# Side-chain substitutions in a minibinder against NirD

NirD is the small subunit of a nitrite reductase, here from Shewanella. The sequence used may represent a single domain of the protein.

Target sequence: MNWTQVCEKEALPEGAGVAAWLGSRPVAIFNLGRRGLYALDNRCPATGVSLLARGQVCEFAGELYVCSPLYKQHFHLTTGECLEDTELNAIPIAVKADAAGVWLAGEGA

The binding site ran from the target's strand residues Val18 to Trp21, across the loop around Val49 and Ser50, to Arg54 and the loop bearing Pro69 and Leu70. Facing it was a minibinder of 78 residues.

Starting binder sequence: GLSDEELVDLLAEKLKKFKLEDPETVSIIIYGLLIDQGVISKDIFKKVVSRFVKENGGFDEEEILKIFDLYPFINVNN

Folding the sequences together gives this model.
């Protein structure tokens, strides 16, 4: 598994999504403090537009989701599964942080 | 790549497929379309917003523009 450093930890304020480039691929990163660090491909499957980082994180039945800004579908932060439509799945991307920074799994180009 | 004028034209055309009724949604879609082109530019964002507001009255251009600065994009090309 290849890891690409995409930003410093300080670029990820708690509670809001931030978009970052993994090569040419825009990725939404969600720093939720003690609740964890998550990443999804930034493209919303319902709209075809790169906007998931601007969604609001919420909790449903003990699981964490992002609510898409335009059509309000909920995508699971770990699995990418959509609550409203099993055919609309976001793409989860492995993310980690360490002393050197924040890393996404995958090739940067 | 596309020139700035070509990019503004492209984004203005792509916006027509969305029914956009409030400033936040307008800003989110335009910003997302810029991300999809691999370019984050406040100048281009403003030009697209200005064209949208001219064509679709009832919007406050300044309100739409404020949202660009609220969601920084890391490692962007401009």
């Amino acid at each position: 598994m290849n890891w690409t450093q995409v930003c410093e930890k300080e670029a990820l304020p708690e509670g809001a999504g931030v978009a970052a480039w993994l090569g040419s691929r825009p990725v939404a990163i969600f720093n939720l403090g003690r609740r964890g660090l998550y990443a999804l491909d930034n493209r919303c499957p319902a709209t075809g537009v790169s906007l998931l980082a601007r969604g609001q994180v919420c909790e449903f039945a003990g699981e964490l989701y992002v609510c898409s800004p335009l059509y309000k579908q909920h995508f699971h932060l770990t699995t990418g599964e959509c609550l409203e439509d099993t055919e609309l799945n976001a793409i989860p991307i492995a993310v980690k942080a360490d002393a050197a920074g924040v890393w996404l799994a995958g090739e940067g180009a | 790549g596309l020139s700035d004028e070509e990019l503004v034209d492209l984004l203005a055309e792509k916006l027509k497929k969305f029914k956009l009724e409030d400033p936040e949604t307008v800003s989110i879609i335009i910003y997302g379309l810029l991300i999809d082109q691999g370019v984050i530019s406040k100048d281009i964002f403003k030009k697209v917003v200005s064209r949208f507001v001219k064509e679709n009255g009832g919007f406050d251009e300044e309100e739409i523009l404020k949202i660009f600065d609220l969601y920084p994009f890391i490692n962007v090309n401009n």

Nothing here was measured in the laboratory: all structures and binding outcomes were computational predictions. Each variant was made from, and compared with, the best design so far, called the reference.

## The second helix and the target's Leu70

The first variant had lysine in place of Ile29, in the binder's second helix, and was far less likely to bind, by the model. Isoleucine had rested against the target's Leu70, whereas the lysine variant could not be placed on the target with confidence. A charged group probably suited this hydrophobic surface poorly, since it would have to shed water with little in return.

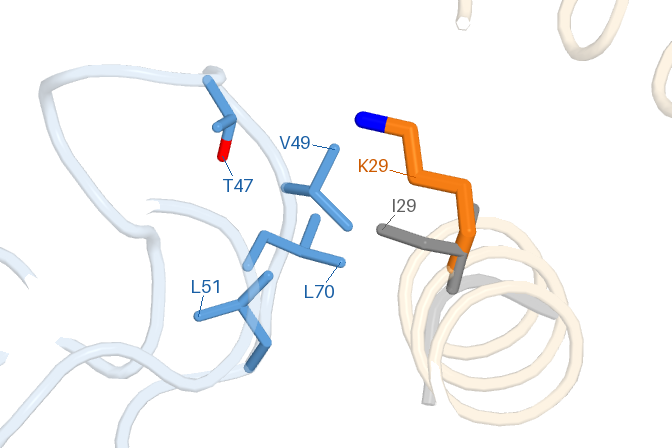
Lysine (orange, the new side chain) in place of the binder's Ile29 (gray, the old one), with the target's Thr47, Val49, Leu51 and Leu70 in blue. Dashes in these pictures mark polar contacts in a single prediction; the text goes by what most predictions agree on, which may be fewer bonds.

With leucine in place of the binder's Thr25, a turn earlier in the helix, predicted binding was improved. Threonine had lain against the target's Leu70, and leucine covered Pro69 as well. Exchanging a small, partly polar side chain for a longer hydrocarbon plausibly buried more of this nonpolar patch. The variant became the reference.

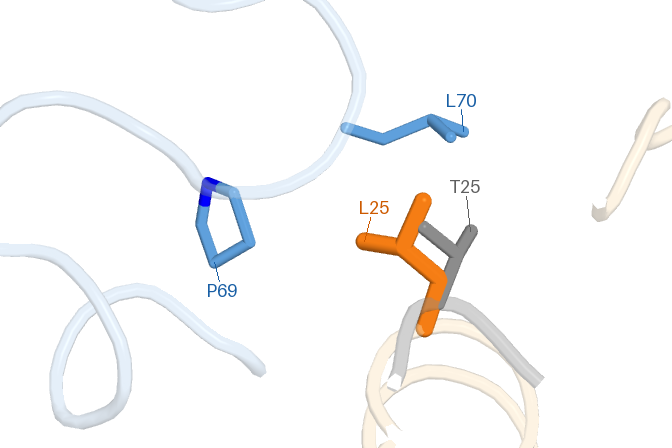
Leucine in place of the binder's Thr25, with the target's Pro69 and Leu70.

Tyrosine in place of Leu25, together with lysine in place of Ile29, was predicted to be severely damaging. In the reference, Leu25 covered the target's Pro69 and Leu70, while Ile29 only grazed Val49, Leu51 and Leu70. The variant gave no reliable pose. Because Lys29 alone had already had that effect, tyrosine could not be judged separately, and the reference stood.

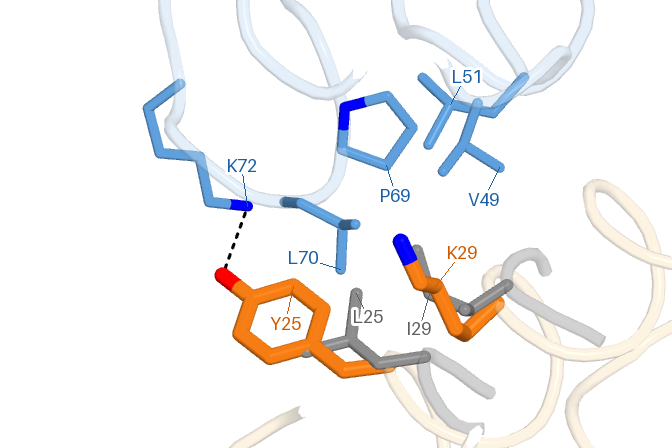
Tyrosine and lysine in place of the binder's Leu25 and Ile29, with the target's Val49, Leu51, Pro69, Leu70 and Lys72.

## The helix beside the target's Ser50

Glutamate in place of the binder's Asp36 was inferior by the score. Aspartate, late in the second helix, had nestled against the target's Ser50 and hydrogen-bonded to its backbone. Glutamate preserved both interactions and also reached Arg43 and Val49, so lost contacts were not the explanation. Its longer, more flexible chain may have been costlier to hold in position. Asp36 was retained.

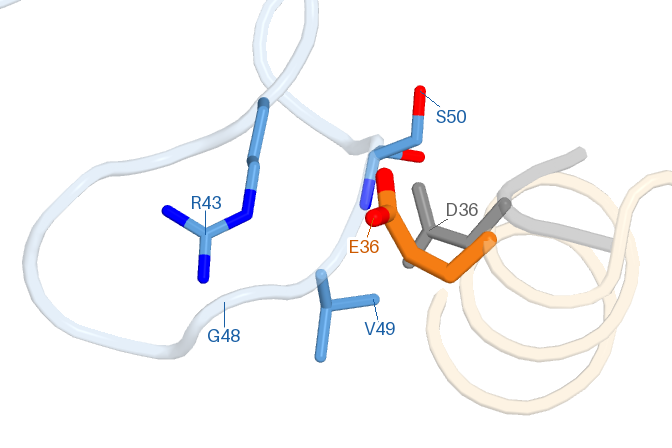
Glutamate in place of the binder's Asp36, with the target's Arg43, Gly48, Val49 and Ser50.

Predicted binding was sharply reduced by lysine in place of Asp36. The reference's hydrogen bond to the backbone of the target's Ser50 gave way to an uncertain pose. Lysine is long and positively charged and cannot accept a hydrogen bond as a carboxylate does, any of which could have made it unsuitable.

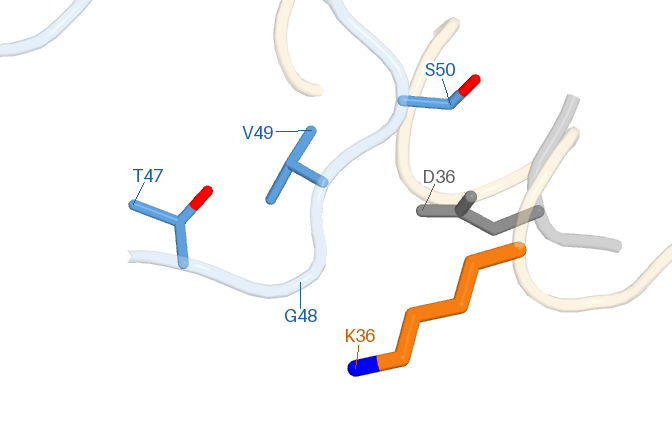
Lysine in place of the binder's Asp36, with the target's Thr47, Gly48, Val49 and Ser50.

## The target's Arg54 and the surface around Trp21

The next variant combined glutamine in place of Tyr31, in the binder's second helix, with valine in place of Phe73, in its C-terminal loop. The pair was predicted to be advantageous. Tyr31 had made no consistent contact in the reference, but glutamine, whose amide oxygen is a good partner for arginine, hydrogen-bonded to the target's Arg54. Valine kept phenylalanine's contacts with the target's Ala19 and Trp21 while giving up Ala20, and the binder's Asp36 gained a further hydrogen bond to Ser50. The credit could not be divided, and both substitutions entered the reference.

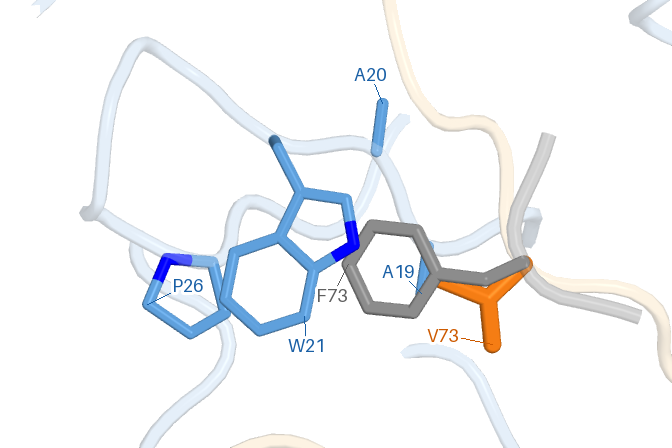
Valine in place of the binder's Phe73, with the target's Ala19, Ala20, Trp21 and Pro26.

Leucine in place of Gly38, in the loop after the binder's second helix, left predicted binding essentially unchanged. Glycine had hardly reached the target's Trp21. Leucine lay against both Trp21 and Ser24, and the binder's Ile35 gained a backbone hydrogen bond to Trp21. However, the binder's Ile28 lost contact with the target's Leu51, perhaps offsetting those gains. Gly38 stayed.

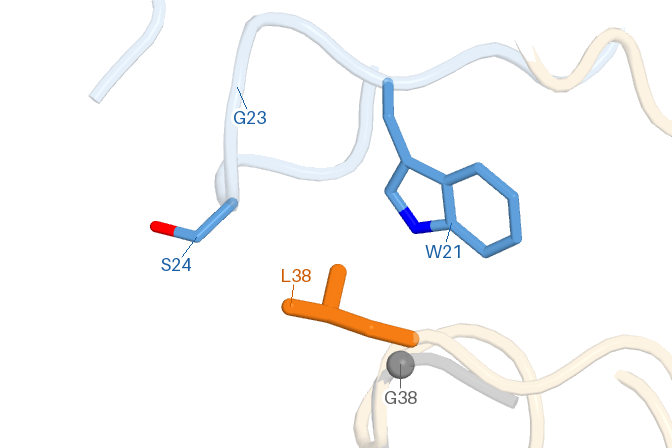
Leucine in place of the binder's Gly38, with the target's Trp21, Gly23 and Ser24.

## Along the second helix and its neighboring loops

A variant with isoleucine in place of Leu25 and threonine in place of Asp36 was far inferior by the score. Isoleucine still met the target's Pro69 but no longer Leu70, while threonine preserved the hydrogen bonding to Ser50. The binder's Ile29 settled onto Leu70, yet its Phe18, Ile28 and Ile35 lost their respective contacts with the target's Val49, Leu51 and Pro26. Both new residues branch close to the backbone, which helices accommodate less readily, and this may have disturbed the fit. Neither could be blamed alone, and neither was kept.

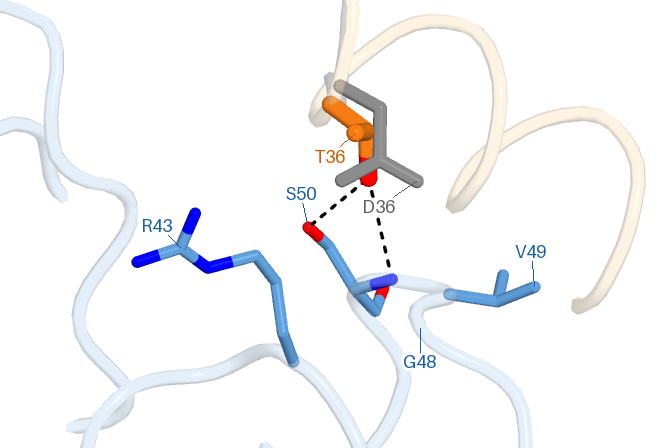
Threonine in place of the binder's Asp36, with the target's Arg43, Gly48, Val49 and Ser50.

Serine in place of Gln31, along with alanine in place of Val73, made the binder less likely to bind, by the model. Like glutamine, serine hydrogen-bonded to the target's Arg54, but alanine only brushed Ala19 and Trp21, where valine had fitted closely. Thinner hydrophobic coverage was a plausible cause, though the pairing left serine's part unresolved. The reference was unaltered.

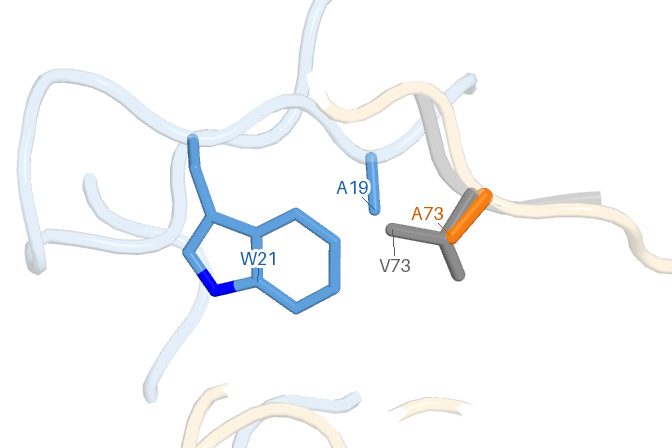
Alanine in place of the binder's Val73, with the target's Ala19 and Trp21.

Methionine in place of the binder's Gly38 was predicted to be tolerated, with no clear gain. Where glycine had skimmed the target's Trp21, methionine leaned on Ser24. As with leucine, the binder's Ile35 gained a backbone hydrogen bond to Trp21 and its Ile28 parted from Leu51. Added nonpolar bulk here again seemed to trade one contact for another, and was not adopted.

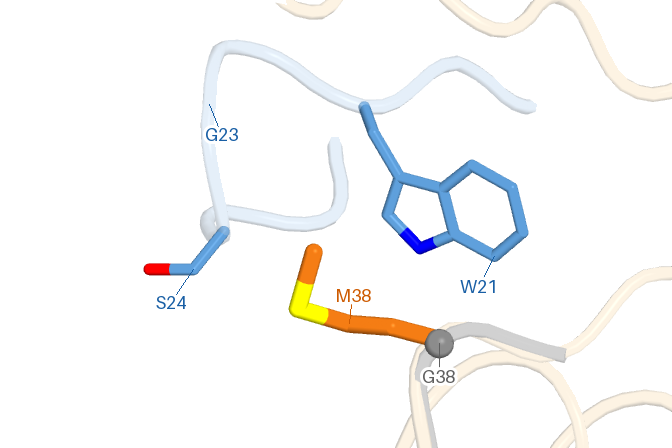
Methionine in place of the binder's Gly38, with the target's Trp21, Gly23 and Ser24.

With methionine in place of Phe18 and aspartate in place of Gly38, both in binder loops, predicted binding was greatly reduced. The phenyl ring had covered the target's Val49 and Leu70, which methionine scarcely reached. Aspartate added a hydrogen bond to Trp21 and the binder's Ile29 gained contact with Leu70, but its Ile28 left Leu51 and its Asp36 lost a hydrogen bond to Ser50. The missing ring, the new charge or both could have been responsible. The pair was dropped.

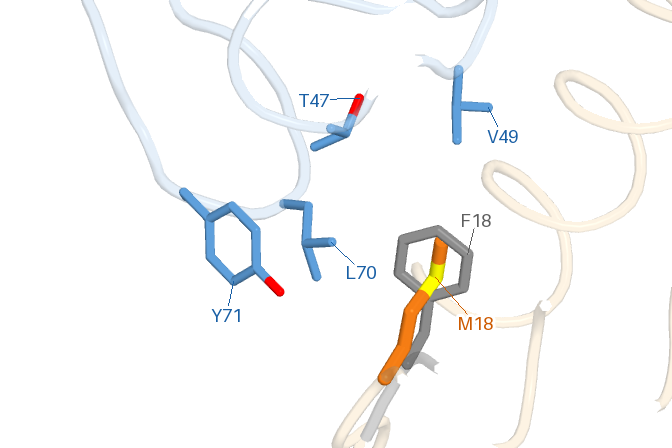
Methionine in place of the binder's Phe18, with the target's Thr47, Val49, Leu70 and Tyr71.

Tryptophan in place of Gln31, combined with glutamine in place of Asp36, was predicted to be highly damaging. Tryptophan found no lasting contact to replace the hydrogen bond to the target's Arg54. Glutamine made only glancing contact with Arg43, Gly48, Val49 and Ser50, without aspartate's hydrogen bonds. Losing both polar anchors probably explained the result, though their shares were unknown. The reference kept Gln31 and Asp36.

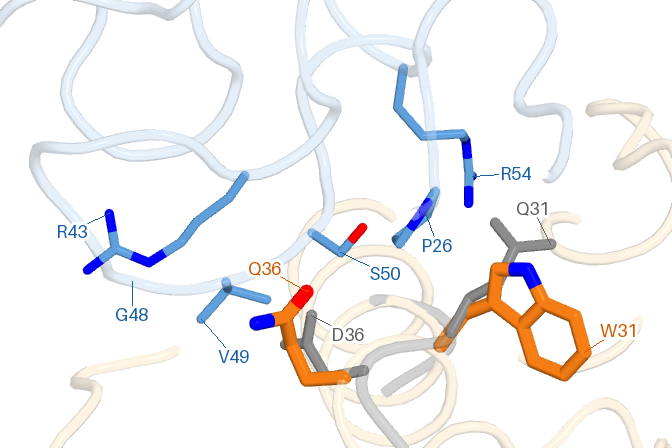
Tryptophan and glutamine in place of the binder's Gln31 and Asp36, with the target's Pro26, Arg43, Gly48, Val49, Ser50 and Arg54.

Phenylalanine in place of Ile29, with lysine in place of Val76 near the binder's C-terminus, was superior by the score. Isoleucine had sat at the fringe of the target's Val49, Leu51 and Leu70, whereas the larger ring lay against these and Thr47. Position 76 exchanged contact with the target's Val6 for Trp21, which the binder's Asn75 ceased to touch. Filling a hydrophobic hollow would be consistent with lysine's earlier result at position 29, but Lys76 may also have helped by laying its chain along the indole ring. Both were carried into the new reference.

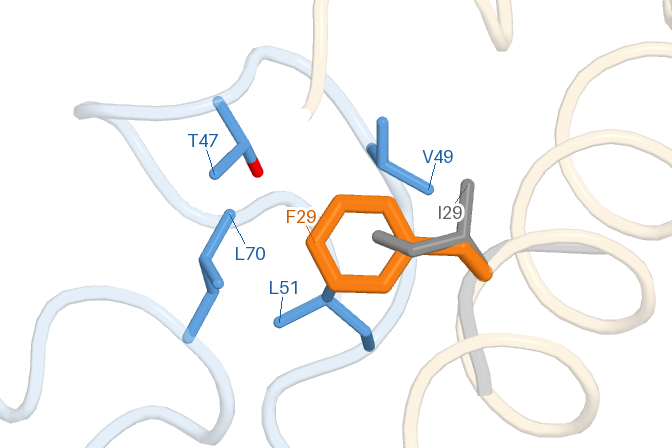
Phenylalanine in place of the binder's Ile29, with the target's Thr47, Val49, Leu51 and Leu70.

## The third helix and other flanking positions

Predicted binding was about unchanged with alanine in place of the binder's own Val49, in its third helix. Neither side chain made persistent contact with the target, which probably explained the indifference. The binder's Ile74 lost contact with the target's Ala11, at no evident cost. Valine was retained.

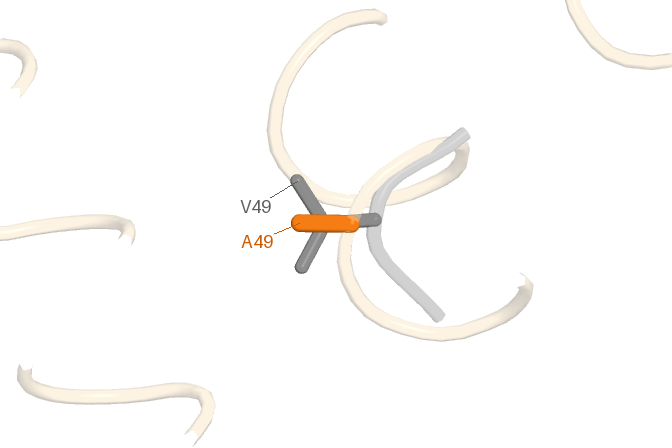
Alanine in place of the binder's Val49, with no target residue near enough to be drawn.

Isoleucine in place of Leu33 and phenylalanine in place of Tyr71, in the binder's second helix and C-terminal loop respectively, together made binding less likely, by the model. Isoleucine still met the target's Val49, and phenylalanine stayed against Arg54 while also reaching Ala19. However, the backbone hydrogen bonds linking binder positions 71 and 72 with Arg54 disappeared, as did Ile28's contact with Leu51 and one of Asp36's hydrogen bonds to Ser50. These conservative substitutions apparently shifted the fit, though which mattered more was unclear. Neither was adopted.

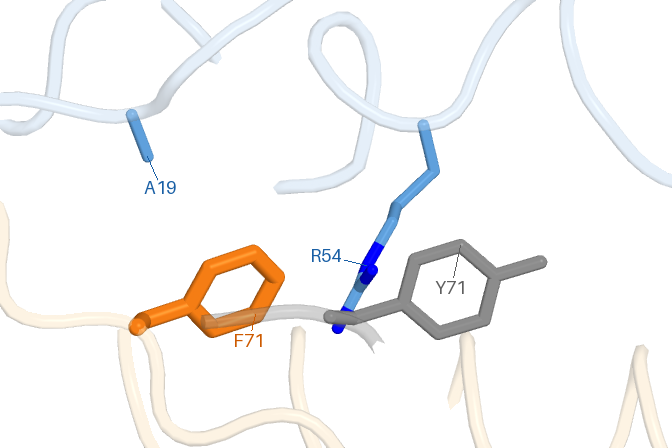
Phenylalanine in place of the binder's Tyr71, with the target's Ala19 and Arg54 and the old binder laid onto the new pose.

Methionine in place of Leu15, in the binder's first helix, and proline in place of Lys19, in the following loop, were predicted to be tolerated together. Position 15 made no regular contact with the target before or after. Proline rested on the target's Leu70, which lysine had only skirted, but this added contact came with no clear benefit, and the reference stood.

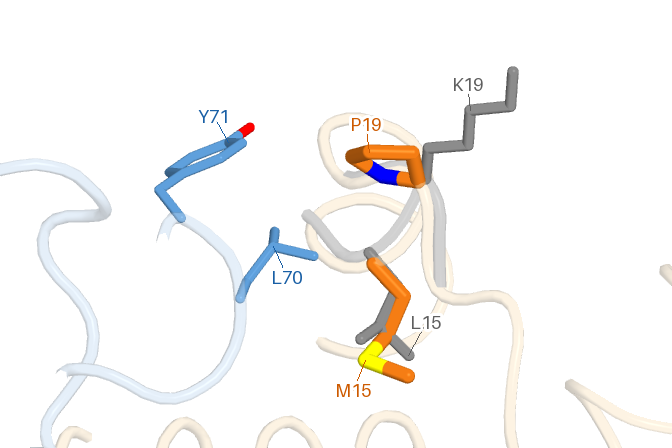
Methionine and proline in place of the binder's Leu15 and Lys19, with the target's Leu70 and Tyr71.

## The assembled interface

The best design overall carried Leu25, Phe29, Gln31, Val73 and Lys76 as its substitutions. It was far superior to the starting binder by the score, and its interface was modelled with confidence.

Final binder sequence: GLSDEELVDLLAEKLKKFKLEDPELVSIFIQGLLIDQGVISKDIFKKVVSRFVKENGGFDEEEILKIFDLYPVINKNN

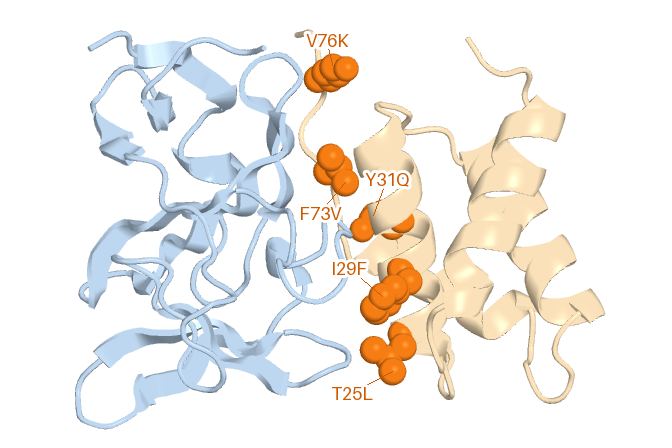
The whole final complex, with the target in pale blue, the binder in pale orange and the side chains that differ from the start as orange spheres.

## What the predictions favor against NirD

The predictions favored close hydrophobic coverage of the target's Val49, Leu51, Pro69 and Leu70, supplied by the binder's Phe18, Leu25, Ile28, Phe29 and Leu33. Leucine at 25 was the one substitution predicted to be advantageous on its own. Position 29 appeared to suit a large nonpolar ring, while lysine there was best avoided.

Among polar contacts, the model preferred a short carboxylate at binder position 36, hydrogen-bonded to the target's Ser50. Glutamate and lysine were each inferior, as were the paired variants containing threonine or glutamine. The target's Arg54 was engaged by the binder's Gln31 and the backbone of Tyr71 and Pro72, and variants that lost those hydrogen bonds fared worse.

Along the target's strand, the favored design laid Ile35, Ile40, Val73 and Lys76 against Trp21, while Ile74, never varied, added nonpolar contacts and a backbone hydrogen bond with Ala19. Valine appeared large enough at 73, and alanine possibly too small. Extra bulk at 38 and the substitutions tried at binder positions 15, 19 and 49 offered little. Overall, the predictions favored filling the hydrophobic patch while preserving the hydrogen bonds beside it.